Swapping antibody side chains against a Rhodopirellula DUF4351 protein

A methionine sits in the middle of this site, on a helix it shares with several alanines and a pair of glutamates. The target is a DUF4351 domain-containing protein from an unclassified Rhodopirellula, possibly just one domain of it, and the binder is an antibody Fv. All structures and outcomes here are computed, with nothing measured at the bench.

Target sequence: MQRDEQARLEAAEERGEARGEAIGRVRVLQSLAGVAESTIEDLRMRSSEELAAMEVALKRQLRERN

Starting Fv: VH: QVQLVQSGAEVKKPGSSVKVSCKASGGTLDDSFVSWVRQAPGQGLEWMGWILPGADKINYAQKFQGRVIITADESSNTAYMELNSLKSEDTAVYYCAKNKEYDPVTGSFDGLYVLDIWGQGTMVTVSS VL: DIVLTQTPLSLPVSLGDQASISCRSSQSVVDSRGNTQLHWYLQKPGQSPKLLIYKASNRASGVPDRFSGSGSGTDFTLKISRVEAEDLGVYFCSQYKSFPSLTFGAGTKLELK

The predicted pose of the binder on its target:
Amino acid sequence: MQRDEQARLEAAEERGEARGEAIGRVRVLQSLAGVAESTIEDLRMRSSEELAAMEVALKRQLRERN
Amino acid sequence: QVQLVQSGAEVKKPGSSVKVSCKASGGTLDDSFVSWVRQAPGQGLEWMGWILPGADKINYAQKFQGRVIITADESSNTAYMELNSLKSEDTAVYYCAKNKEYDPVTGSFDGLYVLDIWGQGTMVTVSS
Amino acid sequence: DIVLTQTPLSLPVSLGDQASISCRSSQSVVDSRGNTQLHWYLQKPGQSPKLLIYKASNRASGVPDRFSGSGSGTDFTLKISRVEAEDLGVYFCSQYKSFPSLTFGAGTKLELK
């Protein structure tokens, strides 16, 4: 039945939106921190866990800069 | 250098729960993946899950899904692993271990994929 | 999950011998960026595991050059050119290619004959 396929499509769309938001946040944080900005293509190759690790580390660096 | 110090040994009855703590000193856990790994007597290493405390992101090994709860407390710099519905086969030494953080200056991910610093281990014995 | 199969499970040696330990993975452990996420740990008797080799062939800090790692894709080897007493213990391979899912081999016990 199409219900299982629809559920898979909806979950995949949500993951793609979350990835796009995380990529955007990382690039903004890199810019604010004054570090080299990754390309969008490079960040698209990163897992959501890697993007989360980048975000947490960048936020910490910004807080420690005063 | 970061050090991980775990809570003491525990003796538990089947059906009960155990909660093991892992306190960091010399650095924060917030931007590290903190994994829990167990080792039954004379056996190999079994990964149970991890937490990234600064992002409140958690993942469990499928075998432990529904029985394990991994948490962290930023204010005390401590991670926790709770294992419920204990059975005799859960008798093991439980380790916490952390990776090395992502470094925004170098852009290096090399430390994320290894368990760099290990706690001393906590023996949990489940017996009737 | 990726299954890691270590051979042998027990490796009796004399001091000064060369030792060789195999780890085979059920799938490639090379990630989408070309990095080999196959690592080796040593657990000495009564101790926590310690990182020995990362990304197949890189020695961790303080690891003597008698340890070397090699291999690619699915087939990996850890070699010790001349076994010393402090090298005895259990060697585990691990993979982290499928982040966040980490798995370990069953271990290889390096022990005196």
């Amino acid at each position: 039945m199409q219900r299982d396929e629809q559920a898979r499509l909806e979950a995949a769309e949500e993951r793609g939106e979350a990835r796009g938001e995380a990529i955007g946040r990382v690039r903004v944080l890199q810019s604010l921190a004054g570090v080299a900005e990754s390309t969008i293509e490079d960040l698209r190759m990163r897992s959501s866990e890697e993007l989360a690790a980048m975000e947490v580390a960048l936020k910490r660096q910004l807080r420690e800069r005063n | 250098q970061v050090q991980l110090v775990q809570s003491g040994a525990e003796v538990k009855k089947p059906g009960s729960s155990v909660k093991v703590s892992c306190k960091a000193s010399g650095g924060t856990l917030d931007d590290s993946f903190v994994s829990w790994v167990r080792q039954a007597p004379g056996q190999g290493l079994e990964w149970m899950g991890w937490i990234l405390p600064g992002a409140d992101k958690i993942n469990y090994a499928q075998k432990f899904q529904g029985r394990v709860i991994i948490t962290a407390d930023e204010s005390s710099n401590t991670a926790y692993m709770e294992l419920n519905s204990l059975k005799s086969e859960d008798t093991a030494v439980y380790y916490c271990a952390k990776n090395k953080e992502y470094d925004p200056v170098t852009g290096s991910f090399d430390g994320l994929y290894v368990l760099d610093i290990w706690g001393q281990g906590t023996m949990v014995t489940v017996s009737s | 999950d990726i299954v890691l199969t270590q051979t042998p499970l027990s490796l009796p040696v004399s001091l000064g011998d060369q030792a060789s330990i195999s780890c085979r993975s059920s799938q490639s452990v090379v990630d989408s960026r070309g990095n080999t996420q196959l690592h080796w740990y040593l657990q000495k008797p009564g101790q926590s595991p310690k990182l020995l080799i990362y990304k197949a062939s890189n020695r961790a800090s303080g690891v003597p050059d008698r340890f070397s790692g090699s291999g690619s894709g699915t087939d990996f080897t850890l070699k010790i050119s001349r076994v010393e007493a402090e090298d005895l213990g259990v060697y585990f391979c691990s993979q982290y290619k499928s982040f966040p899912s980490l798995t370990f081999g069953a271990g290889t016990k390096l022990e005196l004959k």

HC and LC mark the antibody's heavy and light chains, each numbered sequentially. That methionine is target Met54, and HC Tyr102 and Phe109 of CDR-H3 both start out against it. Each variant is compared with the parent, meaning the best design so far, and its swaps carry forward only if it becomes the new parent.

Given HC K57Q + HC F109L + LC R33K, the variant is expected to bind about as well as the parent. HC Gln57 only grazes target Glu49 and Ala52, where lysine packed. HC Leu109 keeps target Arg46 and Met54 but loses Glu50. LC Lys33 adds a salt bridge to target Asp42 while staying near the like-charged Arg46. Small gains and losses may cancel.

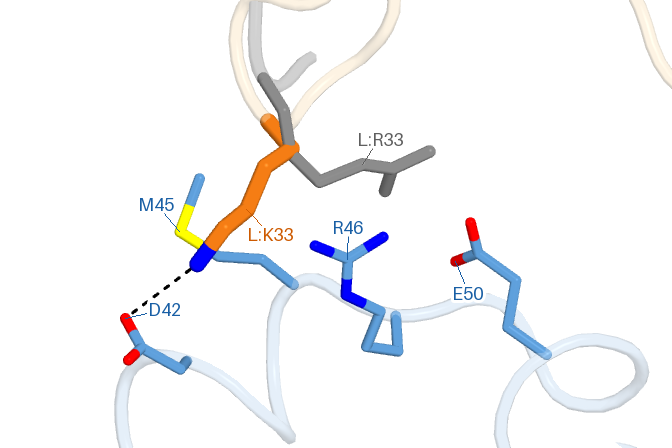
LC R33K near target Asp42, Met45, Arg46 and Glu50, with the old side chain gray, the new one orange and target residues blue. Dashes in these pictures mark polar contacts in a single prediction; some don't hold up in repeat predictions, and the text doesn't count them.

HC Y102R comes back with much weaker predicted binding. The tyrosine lay on target Met54 and Ala57, and with arginine the model finds no reliable arrangement of the complex. The likely problem is trading a broad ring for a flexible, charged side chain on a nonpolar patch.

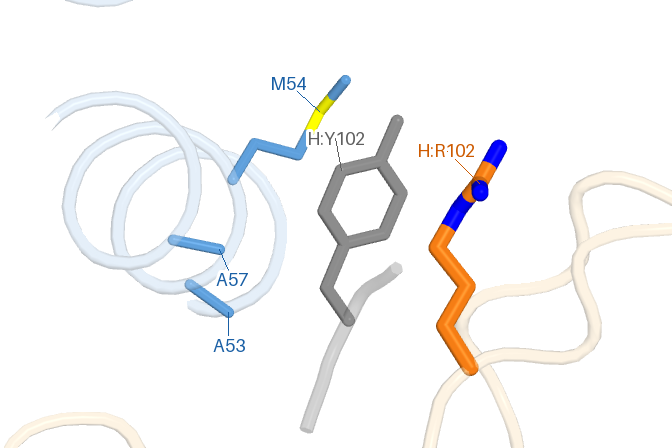
HC Y102R overlaid on the parent's pose, with target Ala53, Met54 and Ala57.

On this prediction, HC A55S + HC Y102F + HC F109I would make binding weaker. HC Phe102 and Ile109 touch the same target residues as their predecessors, and HC Ser55 remains marginal. Nearby, HC Asp30 gains a salt bridge to target Arg63 and HC Pro104 slips off target Ala57. The contacts don't single out a cause.

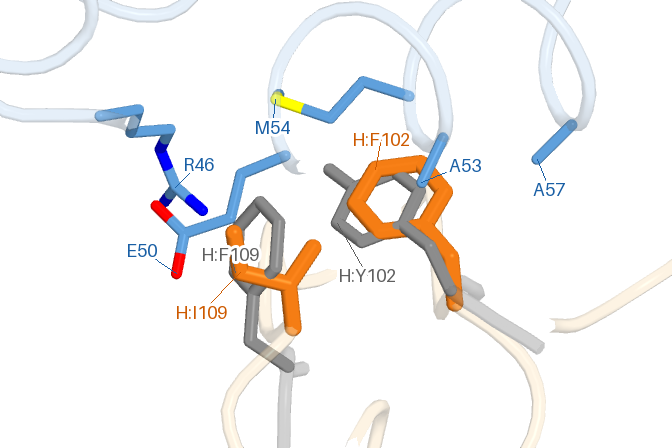
HC Y102F + HC F109I with target Arg46, Glu50, Ala53, Met54 and Ala57.

The HC K57L + HC F109W + HC Y113F variant is a drop, with far poorer modelled binding. No trustworthy pose emerges. The swaps remove a positive charge beside target Glu49, enlarge the ring against target Met54 and strip a hydroxyl from the residue on target Glu50. Any of these could contribute.

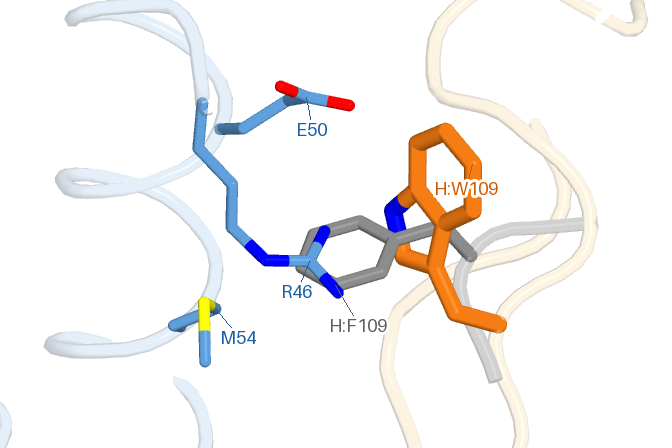
HC F109W with target Arg46, Glu50 and Met54.

A quick look at HC A55P + HC Y102R + HC F109Y suggests a large loss in predicted binding. Again the complex cannot be placed with confidence. HC Y102R did that alone by replacing the ring on target Met54 and Ala57, so we learn little about the other swaps, except that they don't rescue it.

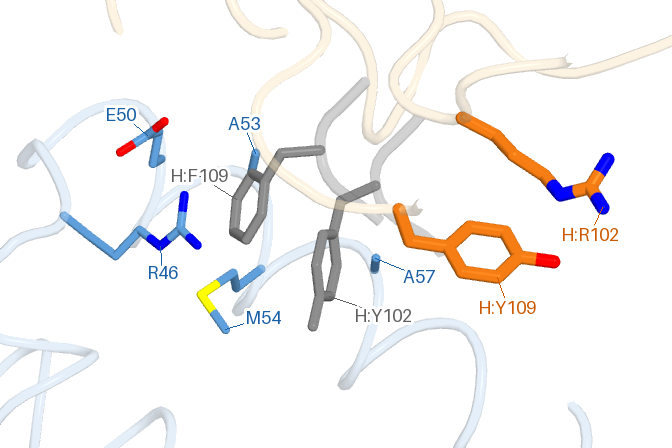
HC F109Y + HC Y102R overlaid on the parent's pose, with target Arg46, Glu50, Ala53, Met54 and Ala57.

With HC Y102P + LC V29L + LC R33N, binding is expected to fall far short of the parent's. There is no dependable pose to read. LC Val29 had no steady contact, while LC Arg33 lay on target Met45 and Arg46. Proline at HC 102 is a natural suspect, since it removes the ring and constrains the backbone, but it isn't isolated.

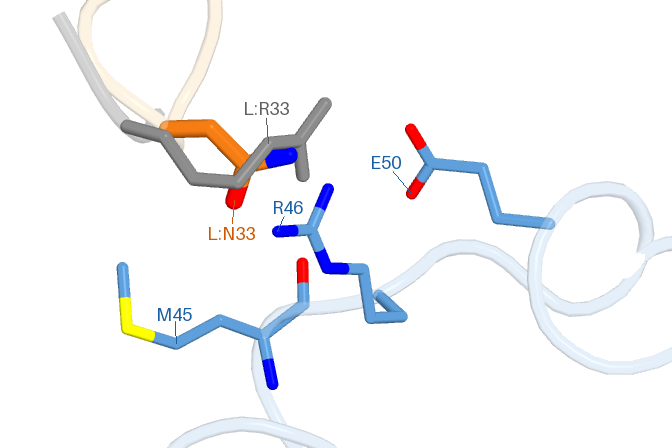
LC R33N overlaid on the parent's pose, with target Met45, Arg46 and Glu50.

For LC R33Y, predicted affinity is flat. Tyrosine keeps the packing on target Met45 and Arg46, hydrogen bonds to their backbone and removes the positive charge beside Arg46. That sounds like better chemistry, yet it brings no gain, so this CDR-L1 position seems fairly forgiving.

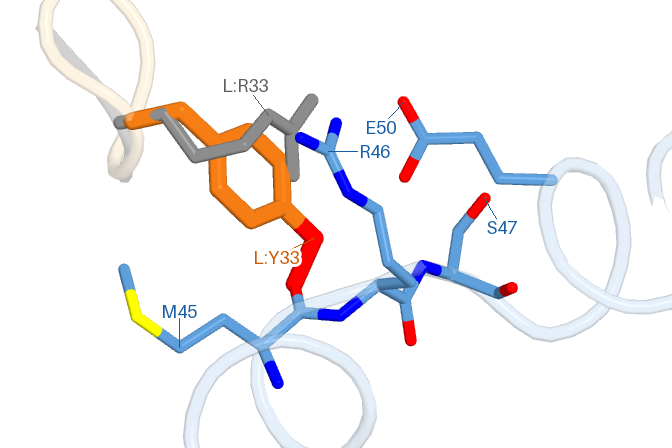
LC R33Y with target Met45, Arg46, Ser47 and Glu50.

By the calculation, HC F109L + HC L112I + LC S32T would leave binding about the same. HC Leu109 covers target Arg46, Glu50 and Met54 as phenylalanine did, and HC Ile112 stays on Glu50. LC Thr32 gains a hydrogen bond to the target Met45 backbone, and HC Tyr113 gains one to target Ser47. Leucine at HC 109 has now appeared in two neutral variants, so a ring there may be optional.

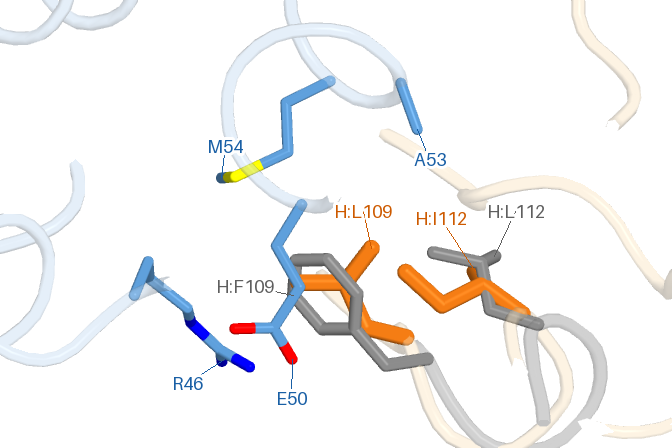
HC F109L + HC L112I with target Arg46, Glu50, Ala53 and Met54.

The HC T28D + HC G111L + LC R33N variant is dropped, as it is predicted to bind worse. HC Asp28 adds a salt bridge to target Arg60, which threonine only rested against. LC Asn33 gives up target Arg46 and hydrogen bonds to target Glu50. These contacts don't explain the loss. HC Leu111 makes no steady contact, though replacing a glycine could strain CDR-H3.

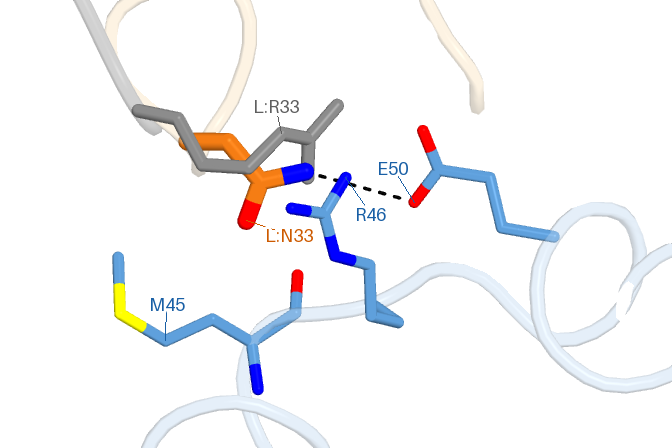
LC R33N with target Met45, Arg46 and Glu50.

LC S32W looks binding-neutral in the model. Serine only brushed target Met45, whereas tryptophan spreads over target Asp42, Met45 and Arg46 and hydrogen bonds to the Met45 backbone. Its neighbor LC Arg33 loses its packing on Arg46, so the ring may partly be taking over an existing contact.

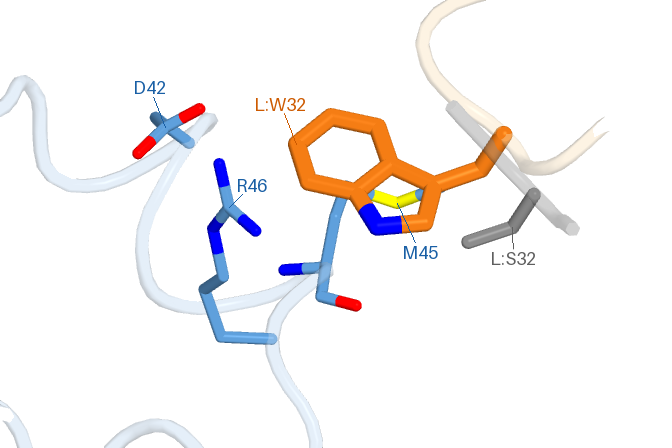
LC S32W with target Asp42, Met45 and Arg46.

Given LC P100D, the variant is expected to surpass the parent, and it becomes the new one. Neither residue at this CDR-L3 position makes steady contact, and the aspartate even sits near the like-charged target Glu49. The changes show up elsewhere: HC Tyr102 and Leu112 both gain packing on target Ala53, while HC Pro104 leaves target Gln61. Removing the proline may let the loops settle differently against the helix.

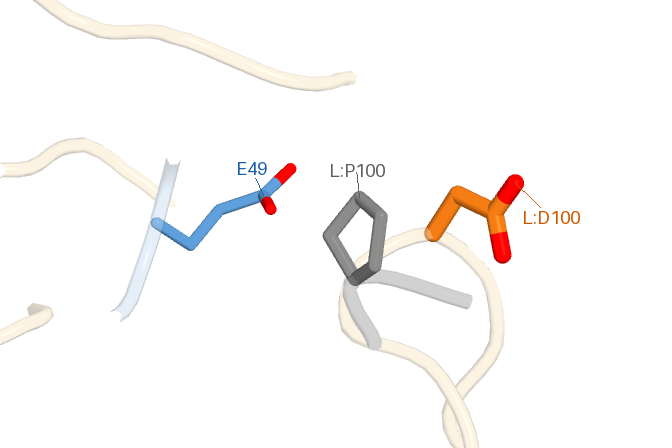
LC P100D with target Glu49.

HC T28V + HC A55Y + HC Y113R sends predicted affinity down. HC Val28 stays on target Arg60. HC Tyr55 reaches much further than alanine, packing on target Ala52, Glu55 and Val56 and hydrogen bonding to target Arg25 and Glu55. HC Arg113 turns a hydrogen bond with target Glu50 into a salt bridge. However, HC Tyr102 loses target Ala53, HC Lys57 loses Ala52 and HC Asp31 loses Val56, so the additions may come at the expense of the existing fit.

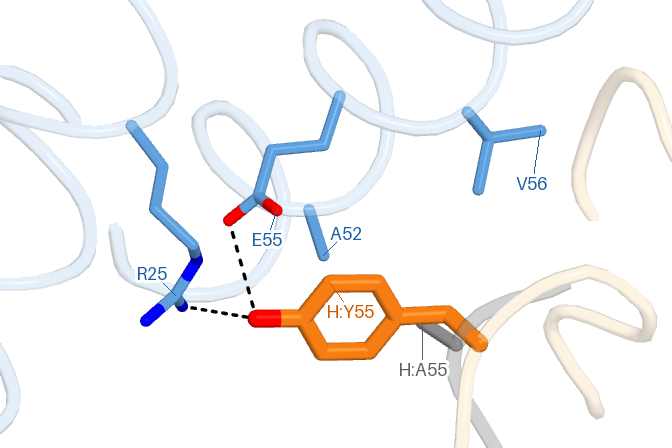
HC A55Y with target Arg25, Ala52, Glu55 and Val56.

On this prediction, HC F109W would weaken binding. Tryptophan touches the same target Arg46, Glu50 and Met54 as phenylalanine. But HC Tyr102 and Leu112 both come off target Ala53, which HC Leu52 picks up. The larger ring plausibly props CDR-H3 away from the helix, undoing the packing that arrived with LC P100D.

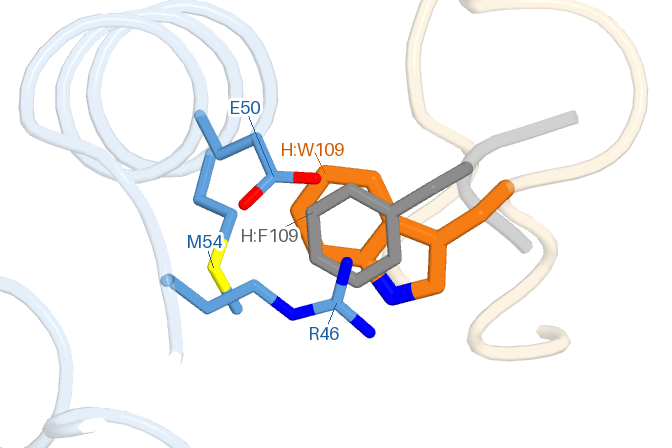
HC F109W with target Arg46, Glu50 and Met54.

The HC L52E + HC P104Q + HC F109Y variant is out, with far worse computed binding. The model gives no convincing complex. In the parent, HC Leu52 sits on target Ala52, HC Pro104 on target Val35, Ala57 and Leu58, and HC Phe109 against target Met54. Every swap adds polarity at a largely nonpolar contact, which is a reasonable explanation, though the blame can't be divided.

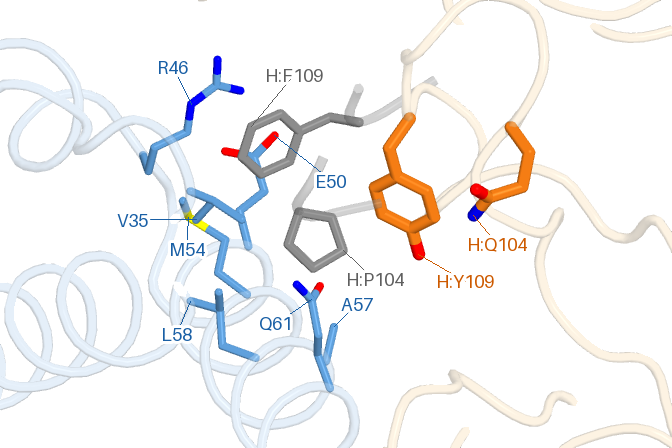
HC P104Q + HC F109Y overlaid on the parent's pose, with target Val35, Arg46, Glu50, Met54, Ala57, Leu58 and Gln61.

HC P104V + HC G107N + LC R33N seems to help predicted binding, and all three swaps join LC P100D in the parent. HC Val104 keeps proline's nonpolar partners, target Val35, Ala57 and Leu58. HC Asn107 lightly touches target Ser38 and Met54, where glycine had no steady contact. LC Asn33 makes only glancing contacts, giving up arginine's salt bridge to target Asp42 but also its charge beside Arg46. No swap can take the credit alone, and LC R33N also appeared in two losing variants.

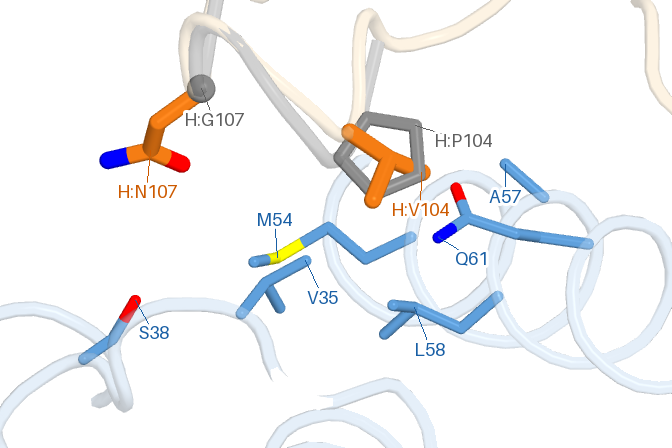
HC P104V + HC G107N with target Val35, Ser38, Met54, Ala57, Leu58 and Gln61.

With HC D30S, the variant is expected to equal the parent. Aspartate and serine both just skim target Val56, and neighboring HC Asp31 regains its packing there. The charge at this peripheral CDR-H1 position appears to matter little, and the aspartate stays.

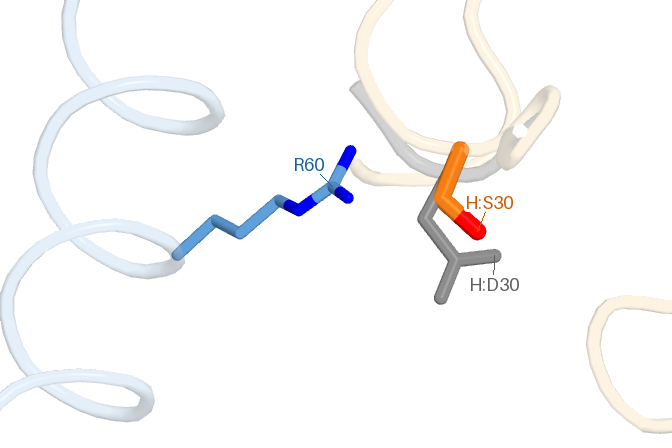
HC D30S with target Arg60.

LC D100Y leaves predicted affinity essentially unchanged. Tyrosine replaces the like-charge pairing with target Glu49 by a hydrogen bond, yet the aspartate version does as well and remains the parent. That two such different residues tie suggests the earlier gain came from losing the proline.

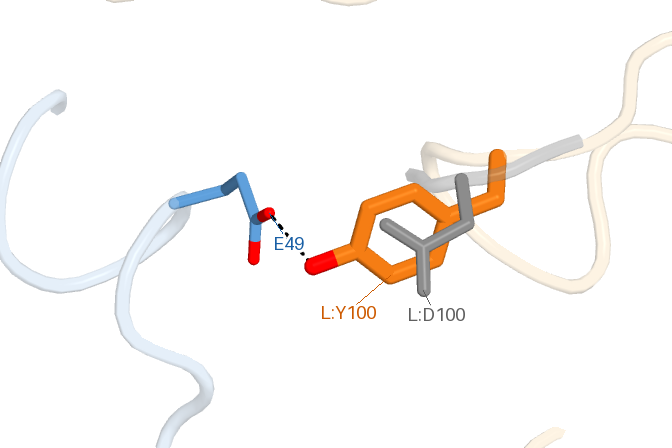
LC D100Y with target Glu49.

According to the model, HC L52F would make binding stronger, so it is kept. Leucine packed on target Ala52 and Ala53, and phenylalanine shifts along the helix to cover Ala53 and Val56. Alanine's small side chain leaves a shallow nonpolar surface, which a flat ring probably covers better.

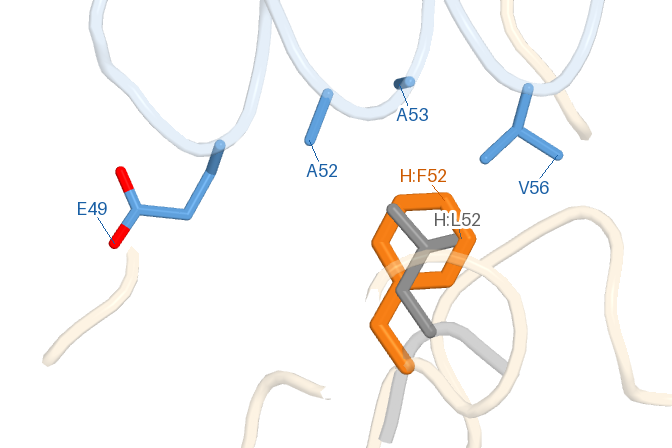
HC L52F with target Glu49, Ala52, Ala53 and Val56.

The best design overall carries HC L52F + HC P104V + HC G107N + LC R33N + LC P100D. It is predicted to bind far better than the starting Fv, with a confidently modelled interface.

Final Fv: VH: QVQLVQSGAEVKKPGSSVKVSCKASGGTLDDSFVSWVRQAPGQGLEWMGWIFPGADKINYAQKFQGRVIITADESSNTAYMELNSLKSEDTAVYYCAKNKEYDVVTNSFDGLYVLDIWGQGTMVTVSS VL: DIVLTQTPLSLPVSLGDQASISCRSSQSVVDSNGNTQLHWYLQKPGQSPKLLIYKASNRASGVPDRFSGSGSGTDFTLKISRVEAEDLGVYFCSQYKSFDSLTFGAGTKLELK

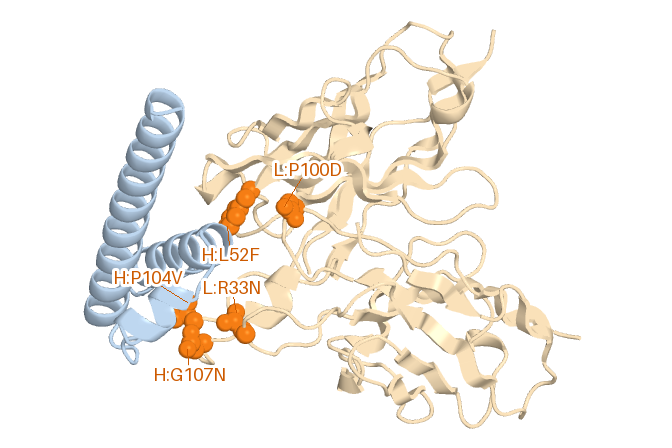
The whole final complex, with the target pale blue, the binder pale orange and the side chains that differ from the start as orange spheres.

What the predictions favor is close nonpolar coverage of the target helix from Ala53 to Leu58. That means tyrosine at HC 102 over target Ala53, Met54 and Ala57, phenylalanine at HC 52 over Ala53 and Val56, and a compact nonpolar residue such as valine at HC 104 against Val35, Ala57 and Leu58. HC 109 suits phenylalanine, or probably leucine, against target Met54, with HC Leu112 on target Glu50 and Ala53. At LC 100, aspartate and tyrosine both serve, apparently because neither is proline.

Around that core, the final model has HC Phe33, HC Trp50 and LC Phe99 on target Glu49, HC Tyr113 hydrogen bonded to target Glu50, and HC Asp31 and Glu101 in salt bridges with target Arg60, though no variant isolates their contributions. The predictions argue against arginine at HC 102, tryptophan at HC 109 and, less directly, polar residues at HC 52 and 104. They also give little reason to chase extra hydrogen bonds or salt bridges at the rim, which repeatedly appear without any gain in computed binding.